# Nanobody substitutions against a Cellulomonadaceae polyketide cyclase

The target is a polyketide cyclase from Cellulomonadaceae.

Target sequence: MATTTRAARTAVDITFTLDAAPERVFPLLCPVVEYDWIPDWRCTMVHSTSGVAELGCVFLREGETWITTRYEPPTRIDYAIFVPGGSVGMLEFTLTPVGAGTRVDLASTTTATRPGAPAHGTEQERRALWDLRRRQLEHYLRTGTMLPA

Starting nanobody, numbered sequentially along the chain: QVQLQESGGGLVQAGGSLRLSCAASGRTSSIAIMGWFRQAPGKEREFVATILWKRPFTYYTDSVKGRFTISRDNAKNTVYLQMNSLKPDDTAVYYCAAYGFLVSASDSLDDLAYWGQGTQVTVSS

Folding the sequences together gives this model.
């Protein structure tokens, strides 16, 4: 007996607050400003009219193809992420002012497009990643340096 | 610990151009980004444009994109806003802002944003 199942999918919604205005936070979520606060982040901009992040820009990271699908500074940036082997990710950020700081709401989904396609990790792994990213952002916003390992 | 001095405002006819300047002094090594905001009478202050201090990265609010250009002169610690094709709706007080990092243990987190006094831009129809 054969059972047909849907492709594997993970989805996470994460919220945290940073002690910096949205205008300060927004560029840190854009290529290539991540070079300043994420160790070993590297990407190759393939298409951008402006040379920086913009709607429809395309860049490569660790074999993945990233497309910016929404770009509304300083409050919204969204990405579609194409992983070799048939996986698609969506990563969507909303920045909301809270006093002098920012509430960050992010939605991270990954859908395998065929059985066995690679994914961006389990829900728990993605939550752990974004807890680390939150700590890296907090440290960088405060000090201008990367969080010590 | 950062002081910002705006200049370049004035009265201009619709379709005209102005260039705003913002000179930063004091503890400028702590600046991470600089930008422009504006406030029209009876309205809330709104974001206009931002430039990163150490990377060639700029971004704009949609209503000025293609008409306004933010730039910087690192030697003068100065940020500029070139405003072209001005419209009456661009009439506002324009404020320079700088956002920085803590540079010592005694700095308060509330001291991460600095504002200039503003410069008036008036666009007549």
């Amino acid at each position: 007996m054969a059972t047909t199942t849907r492709a594997a999918r993970t989805a996470v919604d994460i919220t945290f607050t940073l002690d910096a205005a949205p205008e300060r936070v927004f560029p840190l979520l854009c290529p290539v400003v991540e070079y300043d606060w994420i160790p070993d982040w590297r990407c190759t901009m393939v298409h951008s009219t402006s040379g920086v992040a913009e709607l429809g820009c395309v860049f490569l990271r660790e074999g993945e193809t990233w497309i910016t699908t929404r770009y509304e500074p300083p409050t919204r940036i969204d990405y579609a992420i194409f992983v070799p082997g048939g996986s698609v990710g969506m990563l969507e950020f909303t920045l909301t002012p809270v006093g002098a700081g920012t509430r960050v709401d992010l939605a991270s989904t990954t859908t395998a497009t065929r059985p066995g396609a690679p994914a961006h990790g389990t829900e728990q792994e993605r939550r752990a990643l974004w807890d680390l990213r939150r700590r890296q952002l907090e440290h960088y916003l405060r000090t201008g340096t990367m969080l010590p390992a | 610990q950062v002081q910002l001095q705006e200049s370049g405002g004035g009265l201009v006819q619709a379709g005209g151009s102005l260039r705003l300047s913002c000179a930063a002094s004091g503890r400028t090594s702590s600046i991470a980004i600089m930008g422009w905001f504006r406030q029209a009478p009876g309205k809330e202050r709104e974001f206009v444009a931002t430039i990163l201090w150490k990377r060639p990265f700029t971004y704009y609010t949609d209503s000025v994109k293609g008409r306004f250009t933010i730039s910087r002169d690192n030697a003068k610690n100065t940020v500029y806003l070139q405003m072209n094709s001005l419209k009456p709706d661009d009439t506002a007080v324009y404020y320079c802002a700088a956002y920085g990092f803590l540079v010592s243990a005694s700095d308060s987190l509330d001291d991460l944003a600095y504002w200039g006094q503003g410069t008036q831009v008036t666009v007549s129809s």

All structures here are computed, and the effect of each substitution is inferred from predictions, not measured.

## 1. Positions 52, 55, 59 and 101

The starting nanobody, the first template, takes Leu52 to Ile, Arg55 to Lys and Tyr59 to Val in CDR2, plus Phe101 to Ser in CDR3. Leu52 lies against target Pro27 and Val33, and Arg55 forms a salt bridge with target Asp36. Tyr59 hydrogen-bonds to the target's Glu23 backbone and meets its Phe26, Pro27, Pro73 and Pro74. Phe101 covers target Arg24, Tyr140 and Arg142 through Gly144.

The mutant ranks far lower and cannot be placed reliably. Losing two aromatic rings may remove too much contact surface.

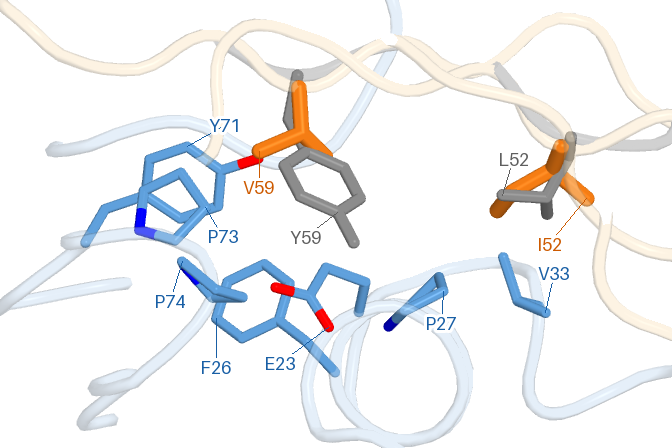
Tyr59 to Val and Leu52 to Ile on the template's pose near target Phe26, Pro27 and Val33, with old side chains gray, new ones orange and target residues blue. Throughout, dashed lines are the polar contacts of just the one model drawn; the discussion ignores those that don't recur across predictions.

## 2. Positions 56 and 58

The substitutions are Pro56 to Asp and Thr58 to Ser, both at CDR2 residues that only graze target Val52.

The pair is predicted to be advantageous and enters the template. Asp56 still brushes Val52, while Ser58 has no consistent partner. Contacts do not explain the gain, though removing proline may relax the loop.

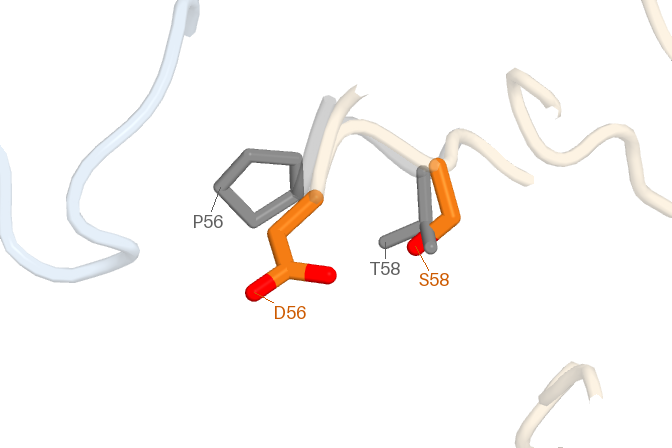
Pro56 to Asp and Thr58 to Ser, with no target residue near enough to draw.

## 3. Positions 52, 57, 101 and 112

This mutant combines Leu52 to Tyr, Phe57 to Trp, Phe101 to Asn and Leu112 to Tyr. Phe57 shares target Pro27 and Val33 with Leu52 and also reaches target Cys30, Val52 and Ala53. Phe101 sits by target Gly144, and CDR3's Leu112 skims target Asp19.

The set is predicted to be severely damaging, and no dependable complex emerges. Larger rings may crowd the CDR2 patch, while Asn101 gives up nonpolar surface.

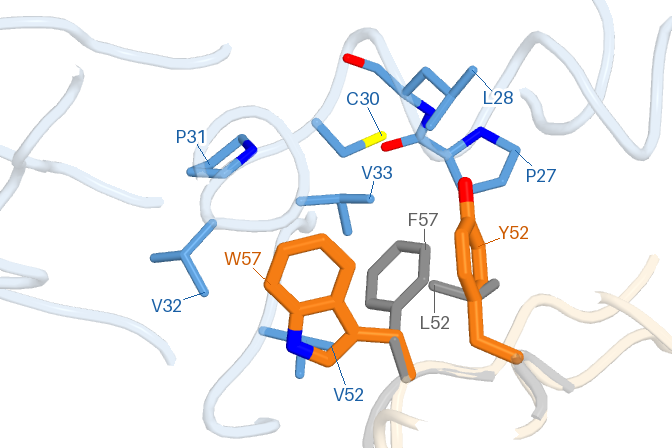
Phe57 to Trp and Leu52 to Tyr on the template's pose, beside target Pro27, Cys30 and Val33.

## 4. Positions 99 and 112

Tyr99 to Arg accompanies Leu112 to Tyr in CDR3. Tyr99 rests on target Ala21 and Arg24, while Leu112 is marginal.

This mutant ranks much lower, with an uncertain binding mode. Arg99 would put a positive charge beside target Arg24, a plausible repulsion, although Tyr112 may also contribute.

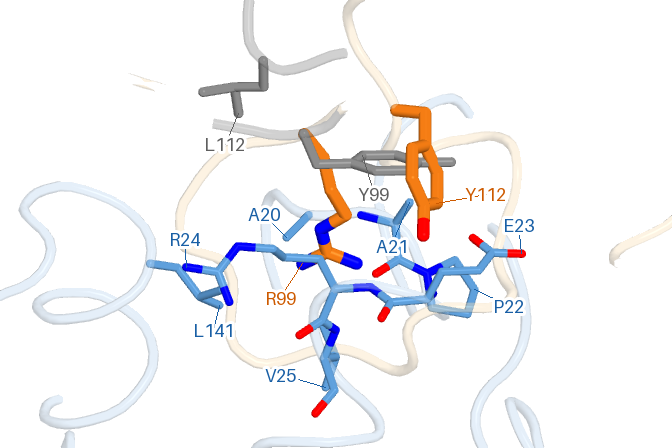
Tyr99 to Arg and Leu112 to Tyr on the template's pose, near target Ala21, Glu23 and Arg24.

## 5. Positions 57, 59 and 102

The substitutions are Phe57 to Tyr, Tyr59 to Leu and Leu102 to Ile. The two rings flank target Pro27, and Leu102 makes a backbone-to-backbone hydrogen bond with target Arg142.

Together they are predicted to be strongly damaging. Ile102 keeps its bond, but Tyr57 loses target Ala53, Leu59 loses target Glu23 and Pro74, and the binder's Arg55 leaves target Val33. A poorer CDR2 fit is a possible cause.

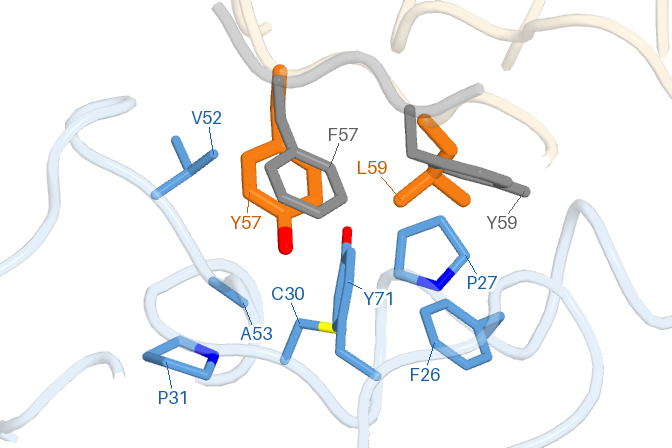
Phe57 to Tyr and Tyr59 to Leu, beside target Phe26, Pro27, Cys30 and Val52.

## 6. Positions 52, 56 and 59

CDR2 receives Leu52 to Arg, Asp56 to Val and Tyr59 to Gly. Leu52 and Tyr59 both contact target Pro27, whereas Asp56 lies at the rim by target Val52.

The result ranks far below the template, and its placement is unresolved. Arginine brings charge to a nonpolar patch and glycine removes a whole side chain, so either could be responsible.

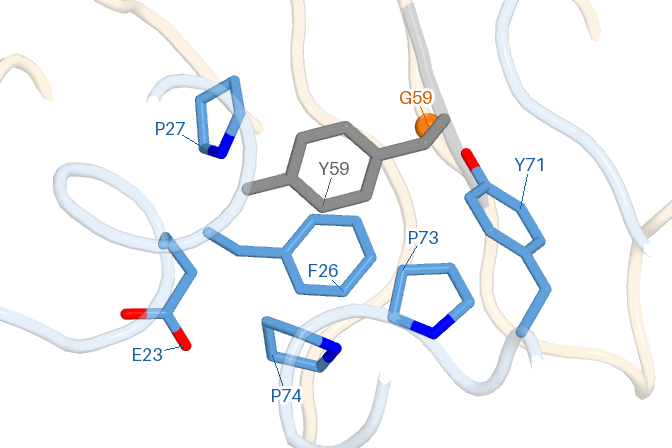
Tyr59 to Gly on the template's pose, near target Phe26, Pro27, Pro73 and Pro74.

## 7. Positions 59, 101 and 112

Here the substitutions are Tyr59 to Val, Phe101 to Met and Leu112 to Val. The old residues touch the target around Phe26, around Gly144 and, lightly, at Asp19, respectively.

Heavy damage is predicted. Val59 retains only target Phe26 and Pro73, Met101 loses target Arg24 and Tyr140, and Val112 drifts out of contact. Leu102's bond to target Arg142 also disappears, suggesting that both loops sit less snugly.

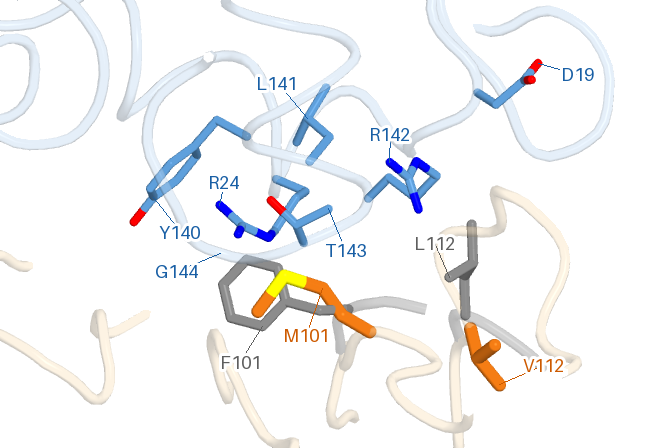
Phe101 to Met and Leu112 to Val, with target Asp19, Arg24 and Tyr140 through Gly144.

## 8. Positions 55, 101 and 109

This mutant carries Arg55 to Trp, Phe101 to Leu and Leu109 to Pro. Arg55 pairs with target Asp36, Phe101 spans target Arg24 to Gly144, and CDR3's Leu109 leans on target Asp19.

It ranks far lower and yields no trustworthy pose. Tryptophan cannot form the salt bridge, and the other substitutions may disturb CDR3.

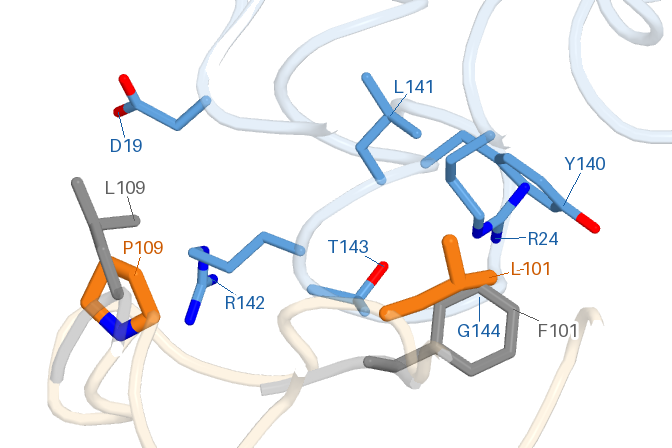
Phe101 to Leu and Leu109 to Pro on the template's pose, near target Asp19, Arg24 and Arg142.

## 9. Positions 33, 57 and 102

Ile33 to Val in CDR1 joins Phe57 to Tyr and Leu102 to Pro. Ile33 contacts target Glu23 and Arg24, Phe57 lies by target Cys30, and Leu102 bonds to target Arg142.

The combination is predicted to be very damaging, leaving the complex ill-defined. As in mutant 5, Tyr57 brings a hydroxyl to a largely nonpolar surface, but its effect is not isolated.

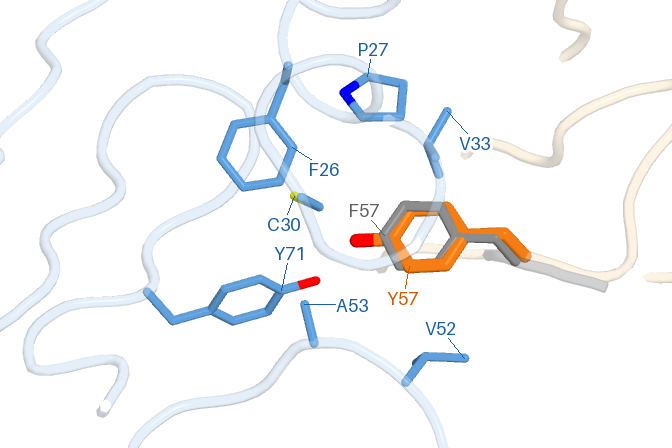
Phe57 to Tyr on the template's pose, near target Pro27, Cys30, Val33 and Val52.

## 10. Positions 55 and 59

Arg55 to Ser and Tyr59 to Pro replace the partners of target Asp36 and of the target's Phe26 and Pro73 patch.

The rank falls sharply, and no reliable arrangement is found. Removing both the salt bridge and the ring probably leaves CDR2 poorly anchored, and proline may distort its backbone.

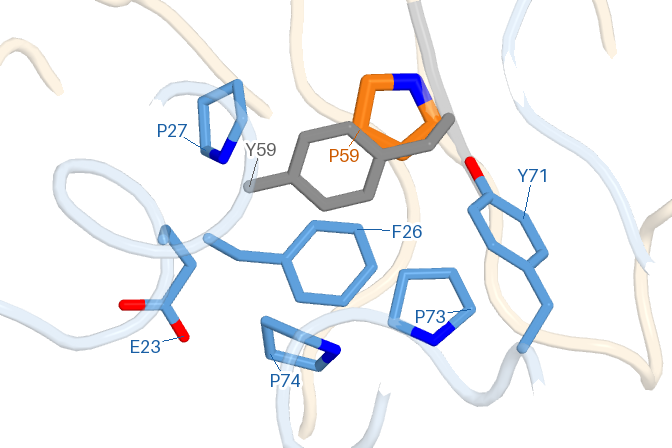
Tyr59 to Pro on the template's pose, near target Glu23, Phe26 and Pro73.

## 11. Positions 59, 101 and 102

The substitutions are Tyr59 to Phe, Phe101 to Thr and Leu102 to Trp. Tyr59 bonds to the target's Glu23 backbone, and both CDR3 residues touch target Arg142.

This mutant ranks far lower, without a credible pose. Phe59 keeps the ring, so the CDR3 changes may matter more, though the missing hydroxyl cannot be excluded.

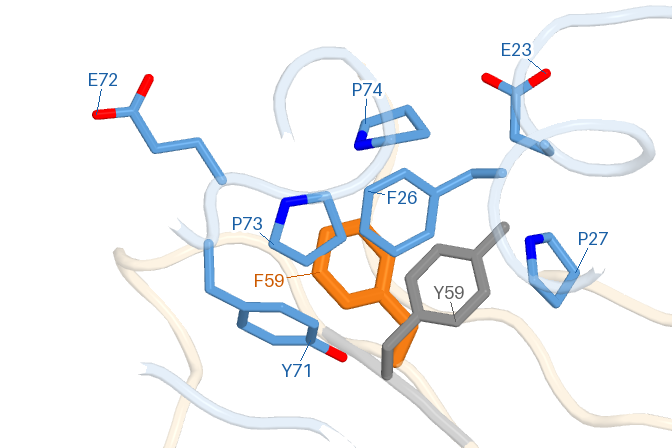
Tyr59 to Phe on the template's pose, with target Glu23, Phe26, Pro73 and Pro74.

## 12. Positions 57, 105, 107 and 110

Phe57 to Leu comes with Ala105 to Asp, Asp107 to Glu and Asp110 to Ser. Phe57 stretches from target Pro27 to Ala53, while the three CDR3 residues have no regular contacts.

The mutant ranks higher and becomes the template. Leu57 keeps only target Val52, and Ser110 grazes target Ala100. Elsewhere, binder Lys54 gains a salt bridge to target Asp36, Thr50 meets target Glu23, and Gly100's backbone bonds to target Arg24. Tyr59 loses its hydrogen bond and target Pro74, and Phe101 leaves target Arg24. The new interactions apparently outweigh these losses, but no single substitution can be credited.

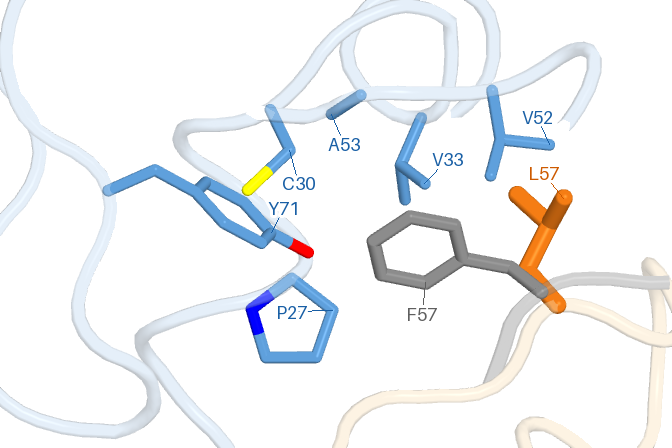
Phe57 to Leu, with target Pro27, Cys30, Val33 and Val52.

## 13. Positions 33, 55 and 59

This mutant has Ile33 to Asn, Arg55 to Trp and Tyr59 to Val. Ile33 now only skims target Glu23, Arg24 and Pro27. Arg55 pairs with target Asp36, and Tyr59 covers target Phe26, Pro27 and Cys30.

The trio is predicted to be highly damaging. Trp55 touches target Val32, Val33 and Tyr35 and hydrogen-bonds to Asp36, Val59 reaches only target Phe26 and Pro73, and Asn33 remains marginal. Binder Thr50 loses target Glu23. The tryptophan's contacts seem not to compensate for the lost charge pair and ring.

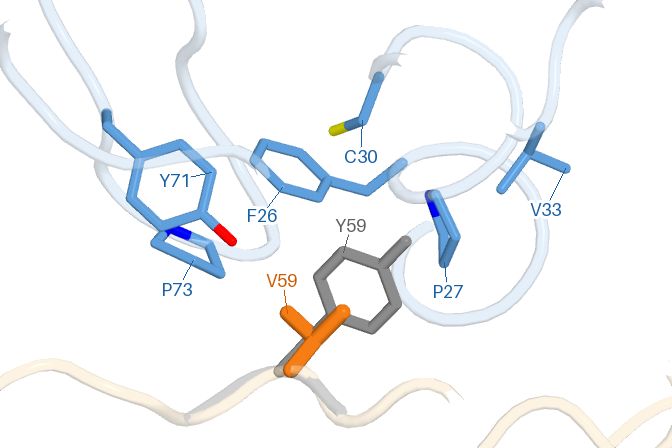
Tyr59 to Val, near target Phe26, Pro27, Cys30 and Pro73.

## 14. Positions 101 and 102

Phe101 to Tyr is paired with Leu102 to Pro. Phe101 contacts target Tyr140 and Arg142 through Gly144, and Leu102 bonds to the Arg142 backbone.

The pair is predicted to be tolerated, ranking about level, and the template stays unchanged. Tyr101 meets target Leu141, Thr143 and Gly144. Pro102, lacking an amide hydrogen, touches Arg142 without the bond. Compensation may come from binder Asp105 and Glu107, which gain backbone hydrogen bonds with Arg142, and Ser108, which bonds to target Asp19.

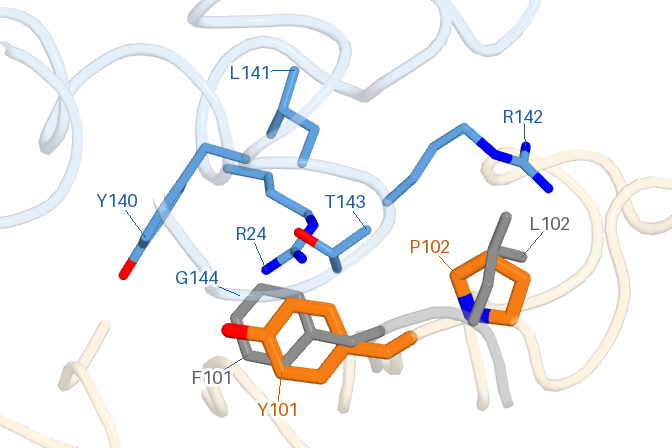
Phe101 to Tyr and Leu102 to Pro, beside target Tyr140 through Gly144.

## 15. Positions 102, 105 and 113

The CDR3 substitutions are Leu102 to Pro, Asp105 to Ala and Ala113 to Asp. Only Leu102 has a steady partner, target Arg142.

The set is predicted to be advantageous and is carried forward. Pro102 stays against Arg142, Ala105 gains a backbone hydrogen bond with it, and Asp113 forms a salt bridge with target Arg24. Binder Leu109 also gains target Ala20 and Arg24. The new charge pair plausibly helps, although it is not tested alone. The gain comes despite binder Asp62 approaching like-charged target Glu72, and Leu52, Tyr99 and Phe101 losing some contact.

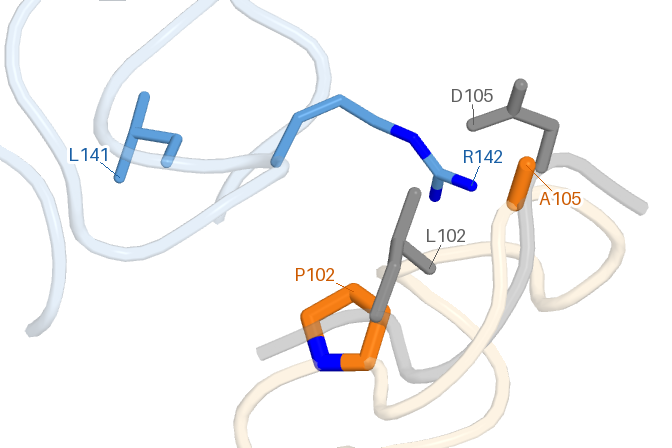
Leu102 to Pro and Asp105 to Ala, beside target Leu141 and Arg142.

## The resulting design and what the predictions favor

Mutant 15 is the best design, ranking far above the start with a confidently predicted interface. It carries Asp56, Leu57, Ser58, Pro102, Glu107, Ser110 and Asp113, with Ala105 restored.

Final sequence: QVQLQESGGGLVQAGGSLRLSCAASGRTSSIAIMGWFRQAPGKEREFVATILWKRDLSYYTDSVKGRFTISRDNAKNTVYLQMNSLKPDDTAVYYCAAYGFPVSASESLSDLDYWGQGTQVTVSS

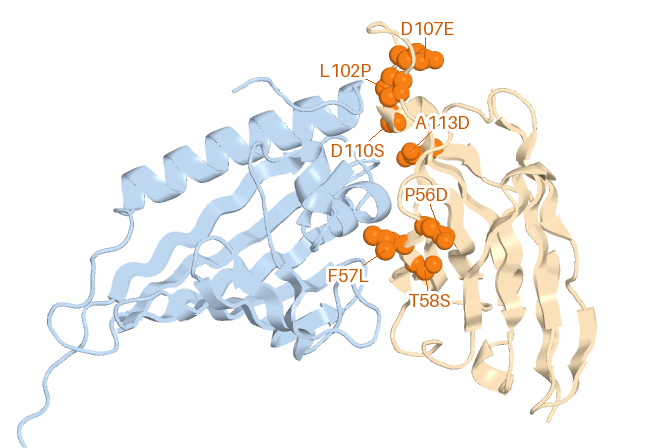
The final complex, with the target pale blue, the binder pale orange and side chains that differ from the start as orange spheres.

The predictions favor complementary charges: binder Lys54 and Arg55 facing target Asp36, and Asp113 facing target Arg24. That arginine is also surrounded by binder Ile33, Tyr99 and Leu109 and the backbones of Gly100 and Leu112. Neighboring target Glu23 is met by Tyr99, Thr50 and framework Phe37 and Phe47.

On the target's Phe26, Pro27 and Pro73 patch, they favor Tyr59 alongside nonpolar Leu52, while leucine suffices at binder position 57. Near target Gly144, position 101 appears to need a ring, either Phe or Tyr. Target Arg142 is held largely through CDR3 backbone bonds, and proline is accepted at position 102.

The predictions disfavor replacing Tyr59 or Leu52, substituting Arg55, enlarging position 57, removing the ring at 101 and placing positive charge beside target Arg24. Each of these was tried only alongside other substitutions, so the individual effects remain inferences.